Student: Which surface of the Roseibium topology modulation protein does this nanobody cover?

Tutor: A mostly helical patch, with hydrophobic side chains among charged ones and loops alongside. Any effect on binding we discuss, like every structure, is a prediction and not a laboratory result.

Student: Here is the target: MLAGTPKLKIAVIGSPGSGKTYLAHLLADALCLPLYSLDSLYFDKNWEEPTWQDWSARHDKLLTRPCWIIEGNNLPTLKNRVAASDIVVLFDLPPWLCCLRILRRWIRYRHDPRPGMPEGCTERLDLPFLMRAWKYRTLYLPFCTETCRQHLPDERIVVIRKKSELPHALKTISSLSGVECSASPQFQSGI

And the starting nanobody, numbered sequentially: QVQLQESGGGSVQAGGSLRLSCVASGSTSNIFLMDWYRQAPGKQRELVAGIADDGDTLYGDFVKGRFTISRDNAKNTVYLQMDSLKPEDTAVYYCAAISSRPGEGEDGYWGHGTQVTVSS

Predicted structure:
């Protein structure tokens, strides 16, 4: 490990449509940490469906890096990811708001592909995706919450229930990550 | 599409035992997690126990060693052994299953529920 590289590992989890990706980017910029998206790791090259063993091995190898922010759900890998985390950020937003954001995105792009989408891929309303967002608070969140509590003390679990809490959450995470640190030594080093 | 059918509920005196079963049918490949939840009247549904496909288990705090979850993957069946039952364990118990495939995310399913009643 090189001097000046922080040893901080943050997992960001939550419903589709919750805003977890946006916060993950804010954290990566503020803390100078590498950001990994589980969706990007899935849909790497070839689009072949990896076996569970292949995916689990790739995921667990990522956890061995000295620092990271990993955003995404992927419940089968959650236990290992939480156990390796110093801080977990958990989005508990109302299902109706998450679904509304998904629907607004679909309406915006239903006639034109989103930027970066492959040719011929048009937006379609994906009912299973909406059902995952609708069910998240009742079906997925209890498992996520219990997994976090079994591996981390409560002060290391940052729960976000409203978007207005994001600025305070960023401040809390920054404080937890460097109680003794000067303002951005890593940031100063990166210039 | 996964269908879940619970059985084994009923009435029992405090201190007694019950064994719940839940059988999954339909598209059962890639079921990662099978859980038991419960919901008493006027209360929120809460996780009782969960068991992953590798046998790892998770229990709600109120269980305190009284319940044991187990799984028979060949039969797509999960069991909840409930011992030392108390009147506060009275609830409808729901089986849940979560399927996951790399690249497709998670899908969740609920059973219809089975009533457990514990008399003082």

Would you expect p.Ala96Lys + p.Ile98Thr to destabilise the complex? In the binder's CDR3, Ala96 grazes target Leu139, and Ile98 rests against Leu75, Leu139 and Tyr140.

Tutor: Yes, it is predicted to be greatly destabilised, with no reliable pose. Both mutations bring polar groups to a hydrophobic patch, and either could be responsible.

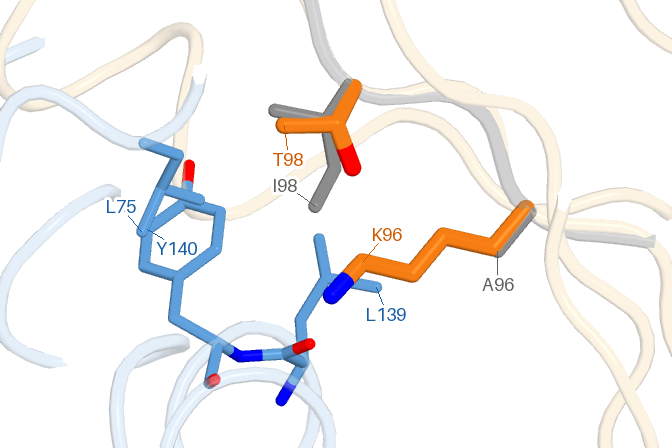
Mutations p.Ala96Lys + p.Ile98Thr overlaid on the earlier pose near Leu75, Leu139 and Tyr140, with old side chains gray, new ones orange and target residues blue. Here and below, any dashes link polar atoms that lie close in one sampled model; the description keeps to bonds found in a majority of the models.

Student: Is it true that p.Phe32Ser + p.Tyr59His would leave predicted binding unaffected? Phe32 in CDR1 lies against target Leu75, Pro76 and Phe143, while Tyr59 in CDR2 brushes Glu146.

Tutor: No, predicted binding drops sharply and the pose becomes uncertain. Serine probably cannot fill the ring's space, though the histidine may also matter.

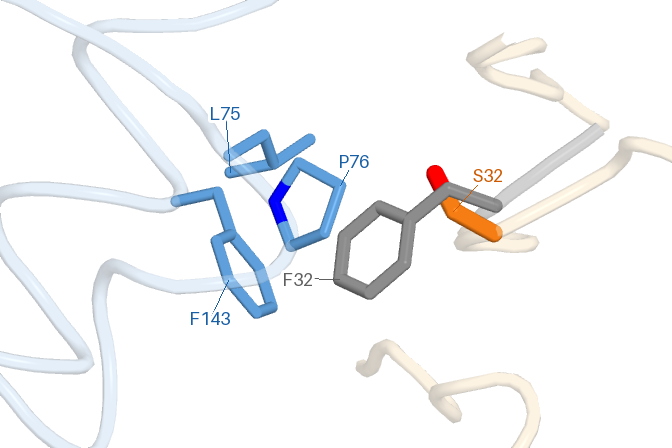
Mutation p.Phe32Ser beside target Leu75, Pro76 and Phe143.

Student: Is the predicted binding of p.Glu106Leu weaker or stronger? This CDR3 glutamate lies along target Asn74, Leu75 and Tyr140, hydrogen bonding to the backbone of Asn74 and Leu75 and, through its own backbone, to Tyr140.

Tutor: Much weaker, the predictions say, with no dependable placement. Leucine cannot accept hydrogen bonds through its side chain, so the carboxylate appears to be an anchor.

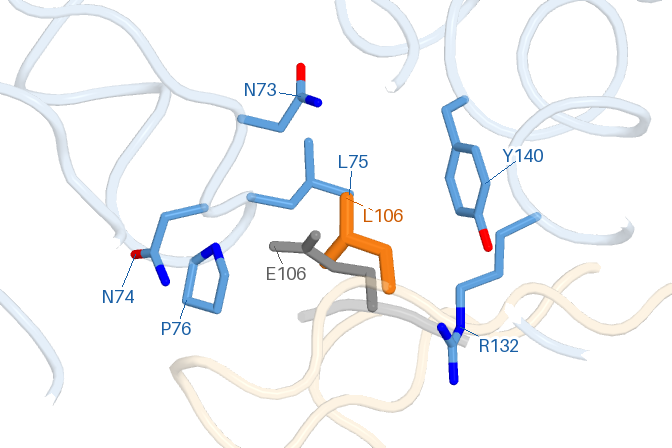
Mutation p.Glu106Leu among target Asn74, Leu75 and Tyr140.

Student: Would you expect p.Leu33Phe + p.Ala96Val to destabilise the complex? Leu33 in CDR1 meets target Phe143, and Ala96 skims Leu139.

Tutor: Yes, severely in the model, and no clear pose emerges. Both stay hydrophobic but grow, so crowding is plausible.

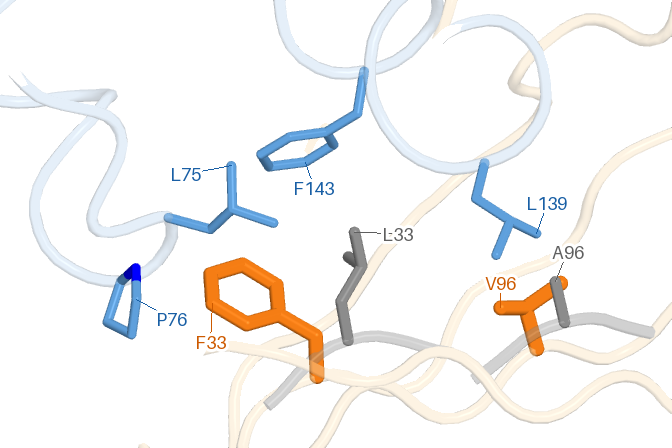
Mutations p.Leu33Phe + p.Ala96Val near target Leu139 and Phe143.

Student: Would p.Phe32Val + p.Asp56Ala leave computed binding unaffected? Phe32 covers target Leu75, Pro76 and Phe143, and Asp56 in CDR2 forms a salt bridge with Lys79.

Tutor: No, computed binding falls steeply, leaving the arrangement unresolved. A ring and a charge disappear together, so their costs cannot be separated.

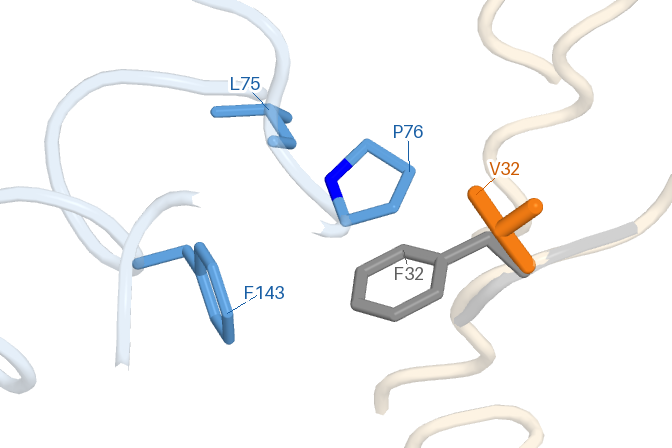
Mutation p.Phe32Val overlaid on the earlier pose by target Leu75, Pro76 and Phe143.

Student: Is p.Pro102Met + p.Tyr109Gly expected to be weaker or stronger? In CDR3, Pro102 sits against target Pro50, and Tyr109 just reaches Leu139.

Tutor: Far weaker, by prediction, without a trustworthy pose. Losing a proline and adding a glycine could each loosen the loop.

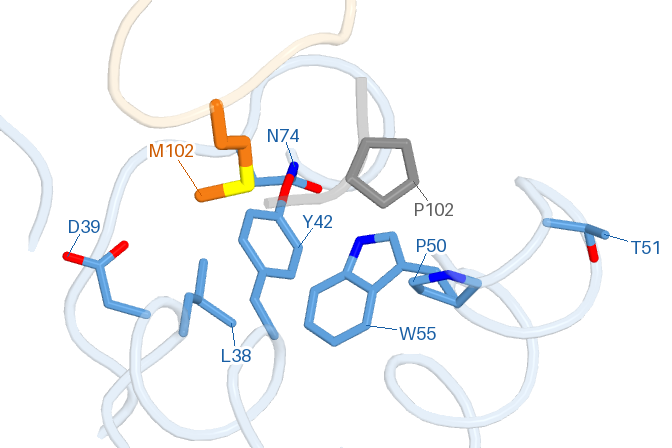
Mutation p.Pro102Met overlaid on the earlier pose near target Pro50, Thr51 and Trp55.

Student: Would you expect p.Glu106Met + p.Gly108Asn to destabilise the complex? Glu106 holds target Asn74, Leu75 and Tyr140, and the backbone of Gly108 hydrogen bonds to Lys135 and Tyr140.

Tutor: Yes, a large destabilisation is predicted, with no settled pose. Methionine, like leucine, lacks the carboxylate, and asparagine may strain the backbone at 108.

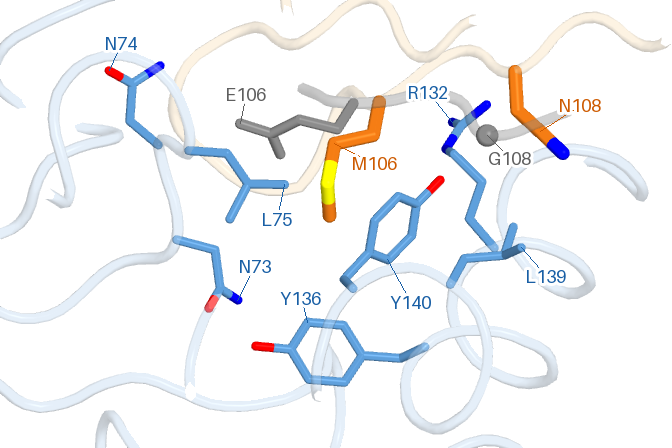
Mutations p.Glu106Met + p.Gly108Asn near target Asn74, Leu75 and Tyr140.

Student: Is modelled binding unaffected by p.Phe32Ile + p.Asp56Glu? These are again the ring on target Leu75, Pro76 and Phe143 and the partner of Lys79.

Tutor: No, modelled binding drops heavily, and the placement is unreliable. Hydrophobicity and charge are retained, so shape or reach probably matters at one position or both.

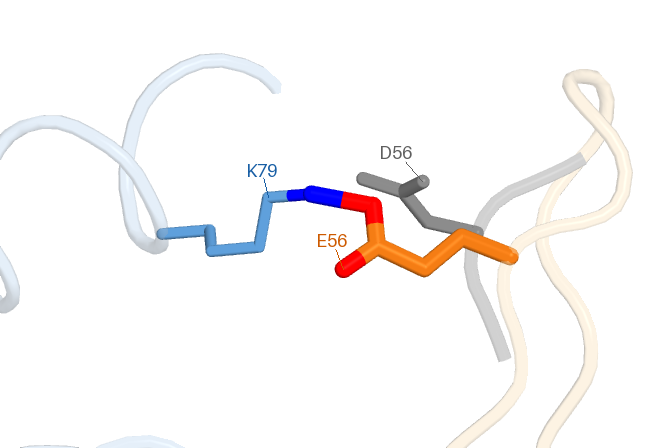
Mutation p.Asp56Glu beside target Lys79.

Student: Is p.Leu33Gly, at the contact with target Phe143, predicted to be weaker or stronger?

Tutor: Far weaker is the prediction, with no convincing pose. This mutation stands alone, so Leu33 seems important, whether for covering Phe143 or for supporting CDR1.

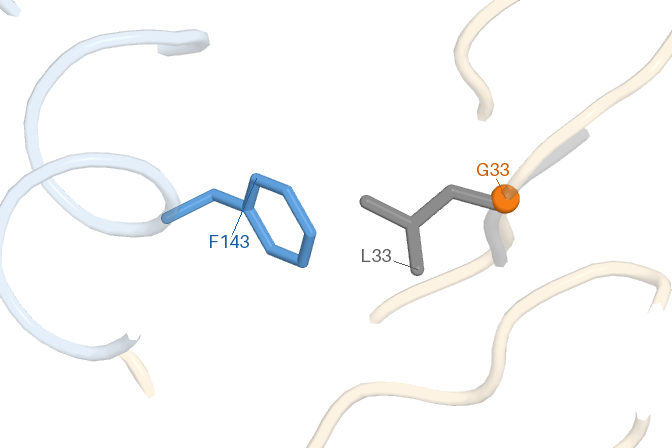
Mutation p.Leu33Gly overlaid on the earlier pose by target Phe143.

Student: Would you expect p.Leu58Arg + p.Ile98Lys to destabilise the complex? Leu58 in CDR2 touches target Phe143 and Glu146, and Ile98 touches Leu75, Leu139 and Tyr140.

Tutor: Yes, greatly, according to the model, which cannot place the binder with confidence. Arginine might pair with Glu146, but putting charges into hydrophobic contacts probably costs more.

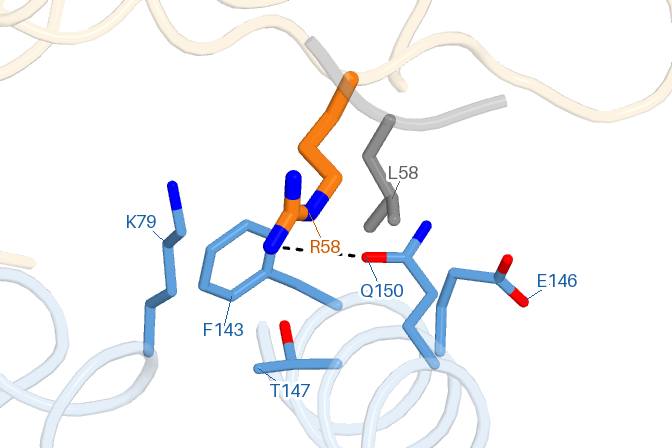
Mutation p.Leu58Arg near target Lys79, Phe143 and Glu146.

Student: Would p.Leu33Ile + p.Gly108Phe leave predicted binding as it is? Leu33 contacts target Phe143, and Gly108 bonds to Lys135 and Tyr140.

Tutor: No, expected binding falls a long way, and the pose is undetermined. A ring may not fit where glycine approaches so closely, though isoleucine's branching could contribute.

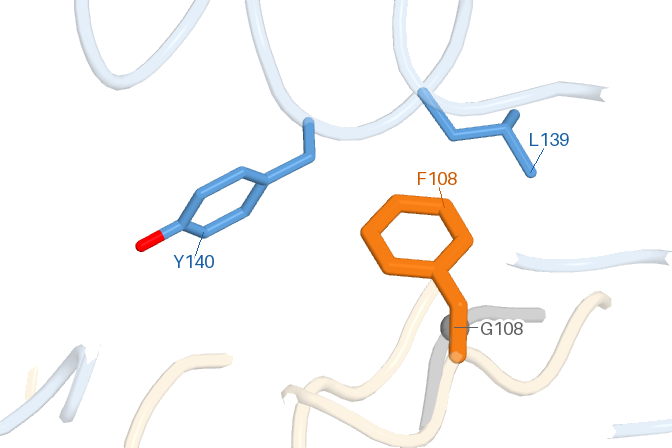
Mutation p.Gly108Phe near target Leu139 and Tyr140.

Student: Is p.Leu33Ala + p.Ser100Phe computed to be weaker or stronger? Besides Leu33 on target Phe143, it changes a CDR3 serine resting on Pro76.

Tutor: Much weaker in the predictions, with no credible pose. Shortening Leu33 could be enough, as glycine suggests, so this says little about Ser100.

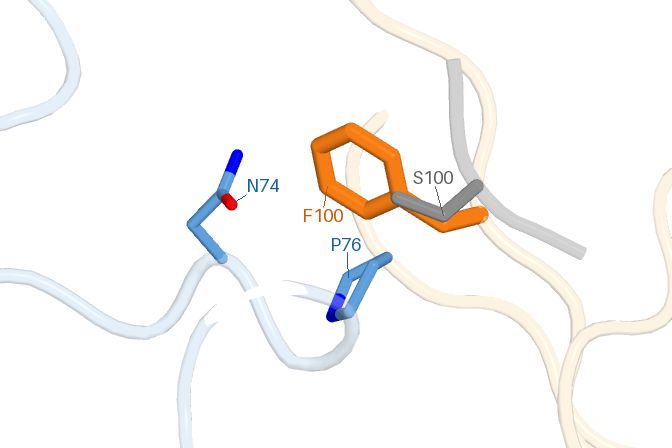
Mutation p.Ser100Phe near target Asn74 and Pro76.

Student: Would you expect p.Leu58Met to destabilise the complex? The leucine lies against target Phe143 and Glu146.

Tutor: No, the complex is predicted to be stabilised, and this becomes the best design so far. Methionine keeps the same partners, so the contacts alone do not explain the gain. Its flexible, uncharged chain may fit them more comfortably.

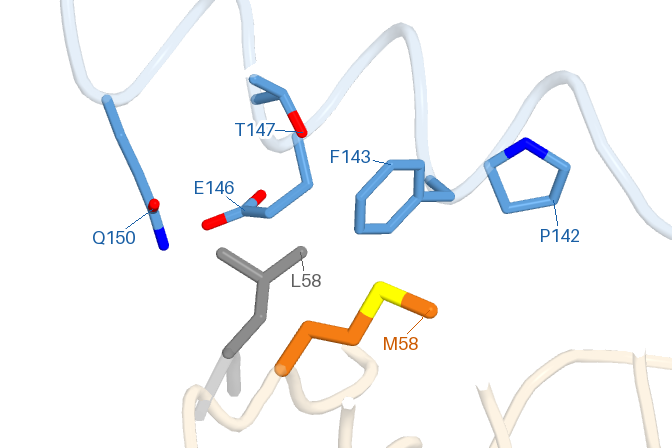
Mutation p.Leu58Met beside target Phe143 and Glu146.

Student: On that background, would p.Ala52Thr + p.Gly105Pro leave modelled binding unaffected? Ala52 in CDR2 has no consistent contact, and Gly105 in CDR3 grazes target Arg132.

Tutor: No, predicted binding rises, and both mutations are carried forward. Thr52 reaches Phe143, and Pro105 leans on Arg132. Binder Tyr37 trades its packing on Leu139 for Pro142, Pro102 gains contact with Pro50, and Asp54 loses a salt bridge with Lys79. Added packing and a stiffer loop may both help.

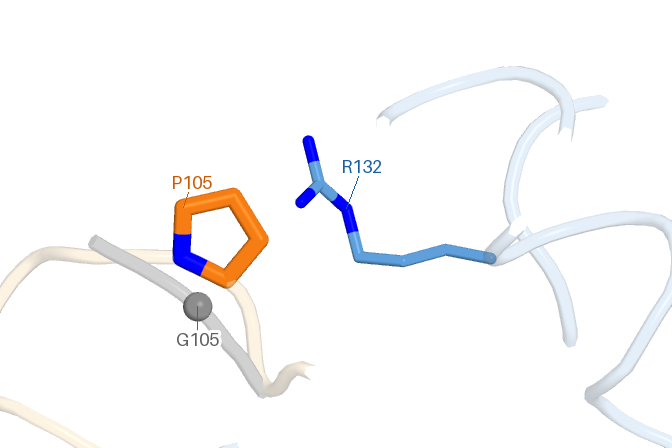
Mutation p.Gly105Pro beside target Arg132.

Student: Is p.Ile98Lys + p.Ser100Glu predicted to be weaker or stronger than the best design so far? Ile98 meets target Leu75, Leu139 and Tyr140, and Ser100 meets Pro76.

Tutor: Far weaker, as modelled, and the pose is lost. Burying charges against this largely nonpolar surface is probably expensive.

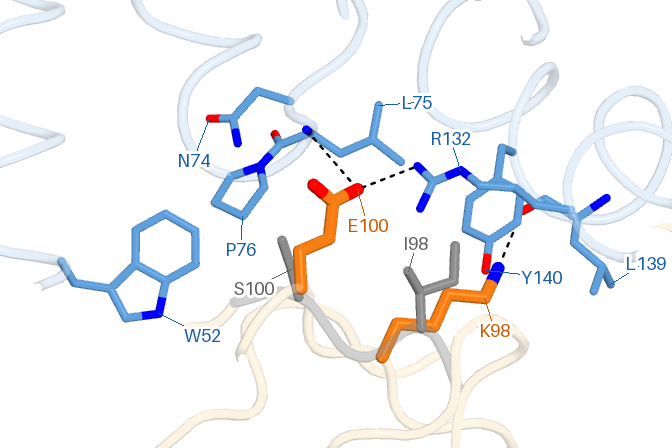
Mutations p.Ile98Lys + p.Ser100Glu near target Leu75, Pro76, Leu139 and Tyr140.

Student: Would you expect p.Ser29Gly + p.Glu104Gly to destabilise the complex? Neither Ser29 in CDR1 nor Glu104 in CDR3 keeps a lasting target contact.

Tutor: No, it is computed to be more stable, so both are kept. Gly29 still makes no steady contact, while Gly104 brushes target Tyr42 and Asn74. Binder Asn30 gains Trp52, Tyr37 leaves Pro142, and Asp61 loses a salt bridge with Arg149. The glycines may let the loops settle. Glu104 also lay near the target's Glu49 in the starting design, so relieving repulsion is possible.

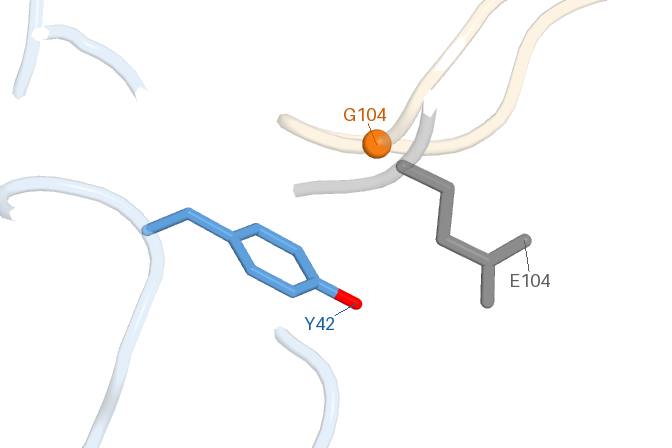
Mutation p.Glu104Gly near target Tyr42.

Student: Would p.Ile98Phe + p.Arg101Asp leave computed binding unaffected? Ile98 now rests on target Leu75 and Tyr140, and Arg101 in CDR3 lightly touches Glu49, Trp52 and Asn74.

Tutor: No, predicted binding drops greatly. The pose shifts, Phe98 only skims Tyr140, and Asp101 has no stable partner. Binder Asn30 leaves Trp52, Thr52 leaves Phe143, and Tyr37 moves its hydrogen bond from the backbone of Thr138 to that of Leu139. New links from Asp54 to Lys79 and Thr57 to Gln150 do not compensate. The ring may be too bulky, or the aspartate may repel Glu49.

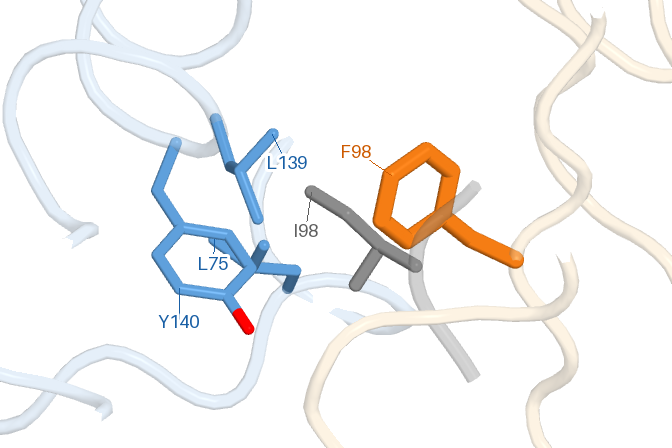
Mutation p.Ile98Phe near target Leu75, Leu139 and Tyr140.

Student: Is p.Phe32Tyr + p.Gly104Phe expected to be weaker or stronger? Phe32 covers target Leu75, Pro76 and Phe143, and Gly104 brushes Tyr42 and Asn74.

Tutor: Much weaker, by prediction. Tyr32 keeps the same partners, and Phe104 merely grazes Tyr42 and Phe43. Binder Ile98 regains Leu139, while Asn30 loses Trp52. The contacts hardly explain so large a drop, though a buried hydroxyl or a constrained loop might.

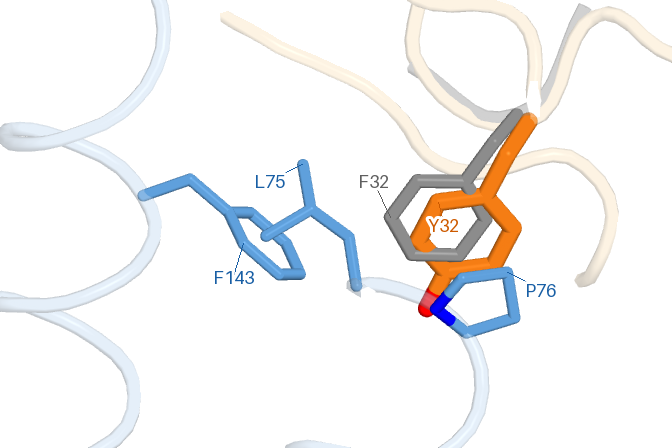
Mutation p.Phe32Tyr beside target Leu75, Pro76 and Phe143.

Student: Which design is best overall?

Tutor: The one carrying p.Ser29Gly + p.Ala52Thr + p.Leu58Met + p.Glu104Gly + p.Gly105Pro. It is predicted to bind far better than the start, with a confidently modelled interface.

Its sequence is: QVQLQESGGGSVQAGGSLRLSCVASGSTGNIFLMDWYRQAPGKQRELVAGITDDGDTMYGDFVKGRFTISRDNAKNTVYLQMDSLKPEDTAVYYCAAISSRPGGPEDGYWGHGTQVTVSS

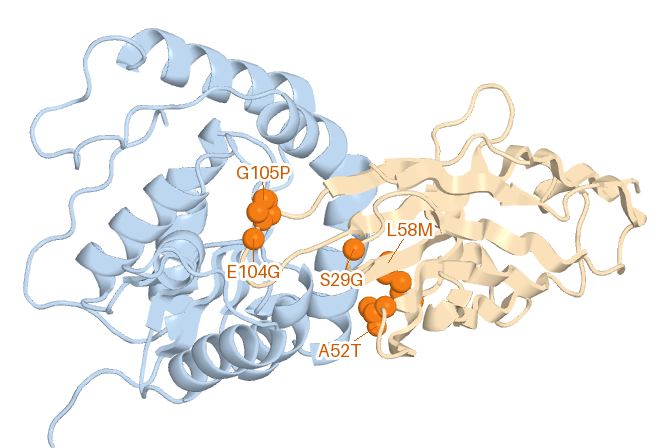
The final complex, target pale blue and binder pale orange, with side chains that differ from the start as orange spheres.

Student: So what does this target want from a binder?

Tutor: The predictions favor a closely fitted hydrophobic cover for target Leu75, Pro76, Tyr140 and Phe143, supplied by binder Phe32, Leu33, Ile98 and flexible Met58, with framework Tyr37 and Trp110 on Leu139. Around it, they favor Glu106 and the Gly108 backbone for hydrogen bonds, and aspartates at 56 and 107 facing Lys79 and Arg132. Pro102 lies against the target stretch from Pro50 to Trp55. Thr52 with Pro105, and Gly29 with Gly104, are favored as pairs.

They argue against removing the Leu33 side chain or making position 106 hydrophobic. Charges in the hydrophobic patch, other shapes at 32 and 98, and bulk at 104 or 108 also look best avoided, though that evidence comes only from combined mutations.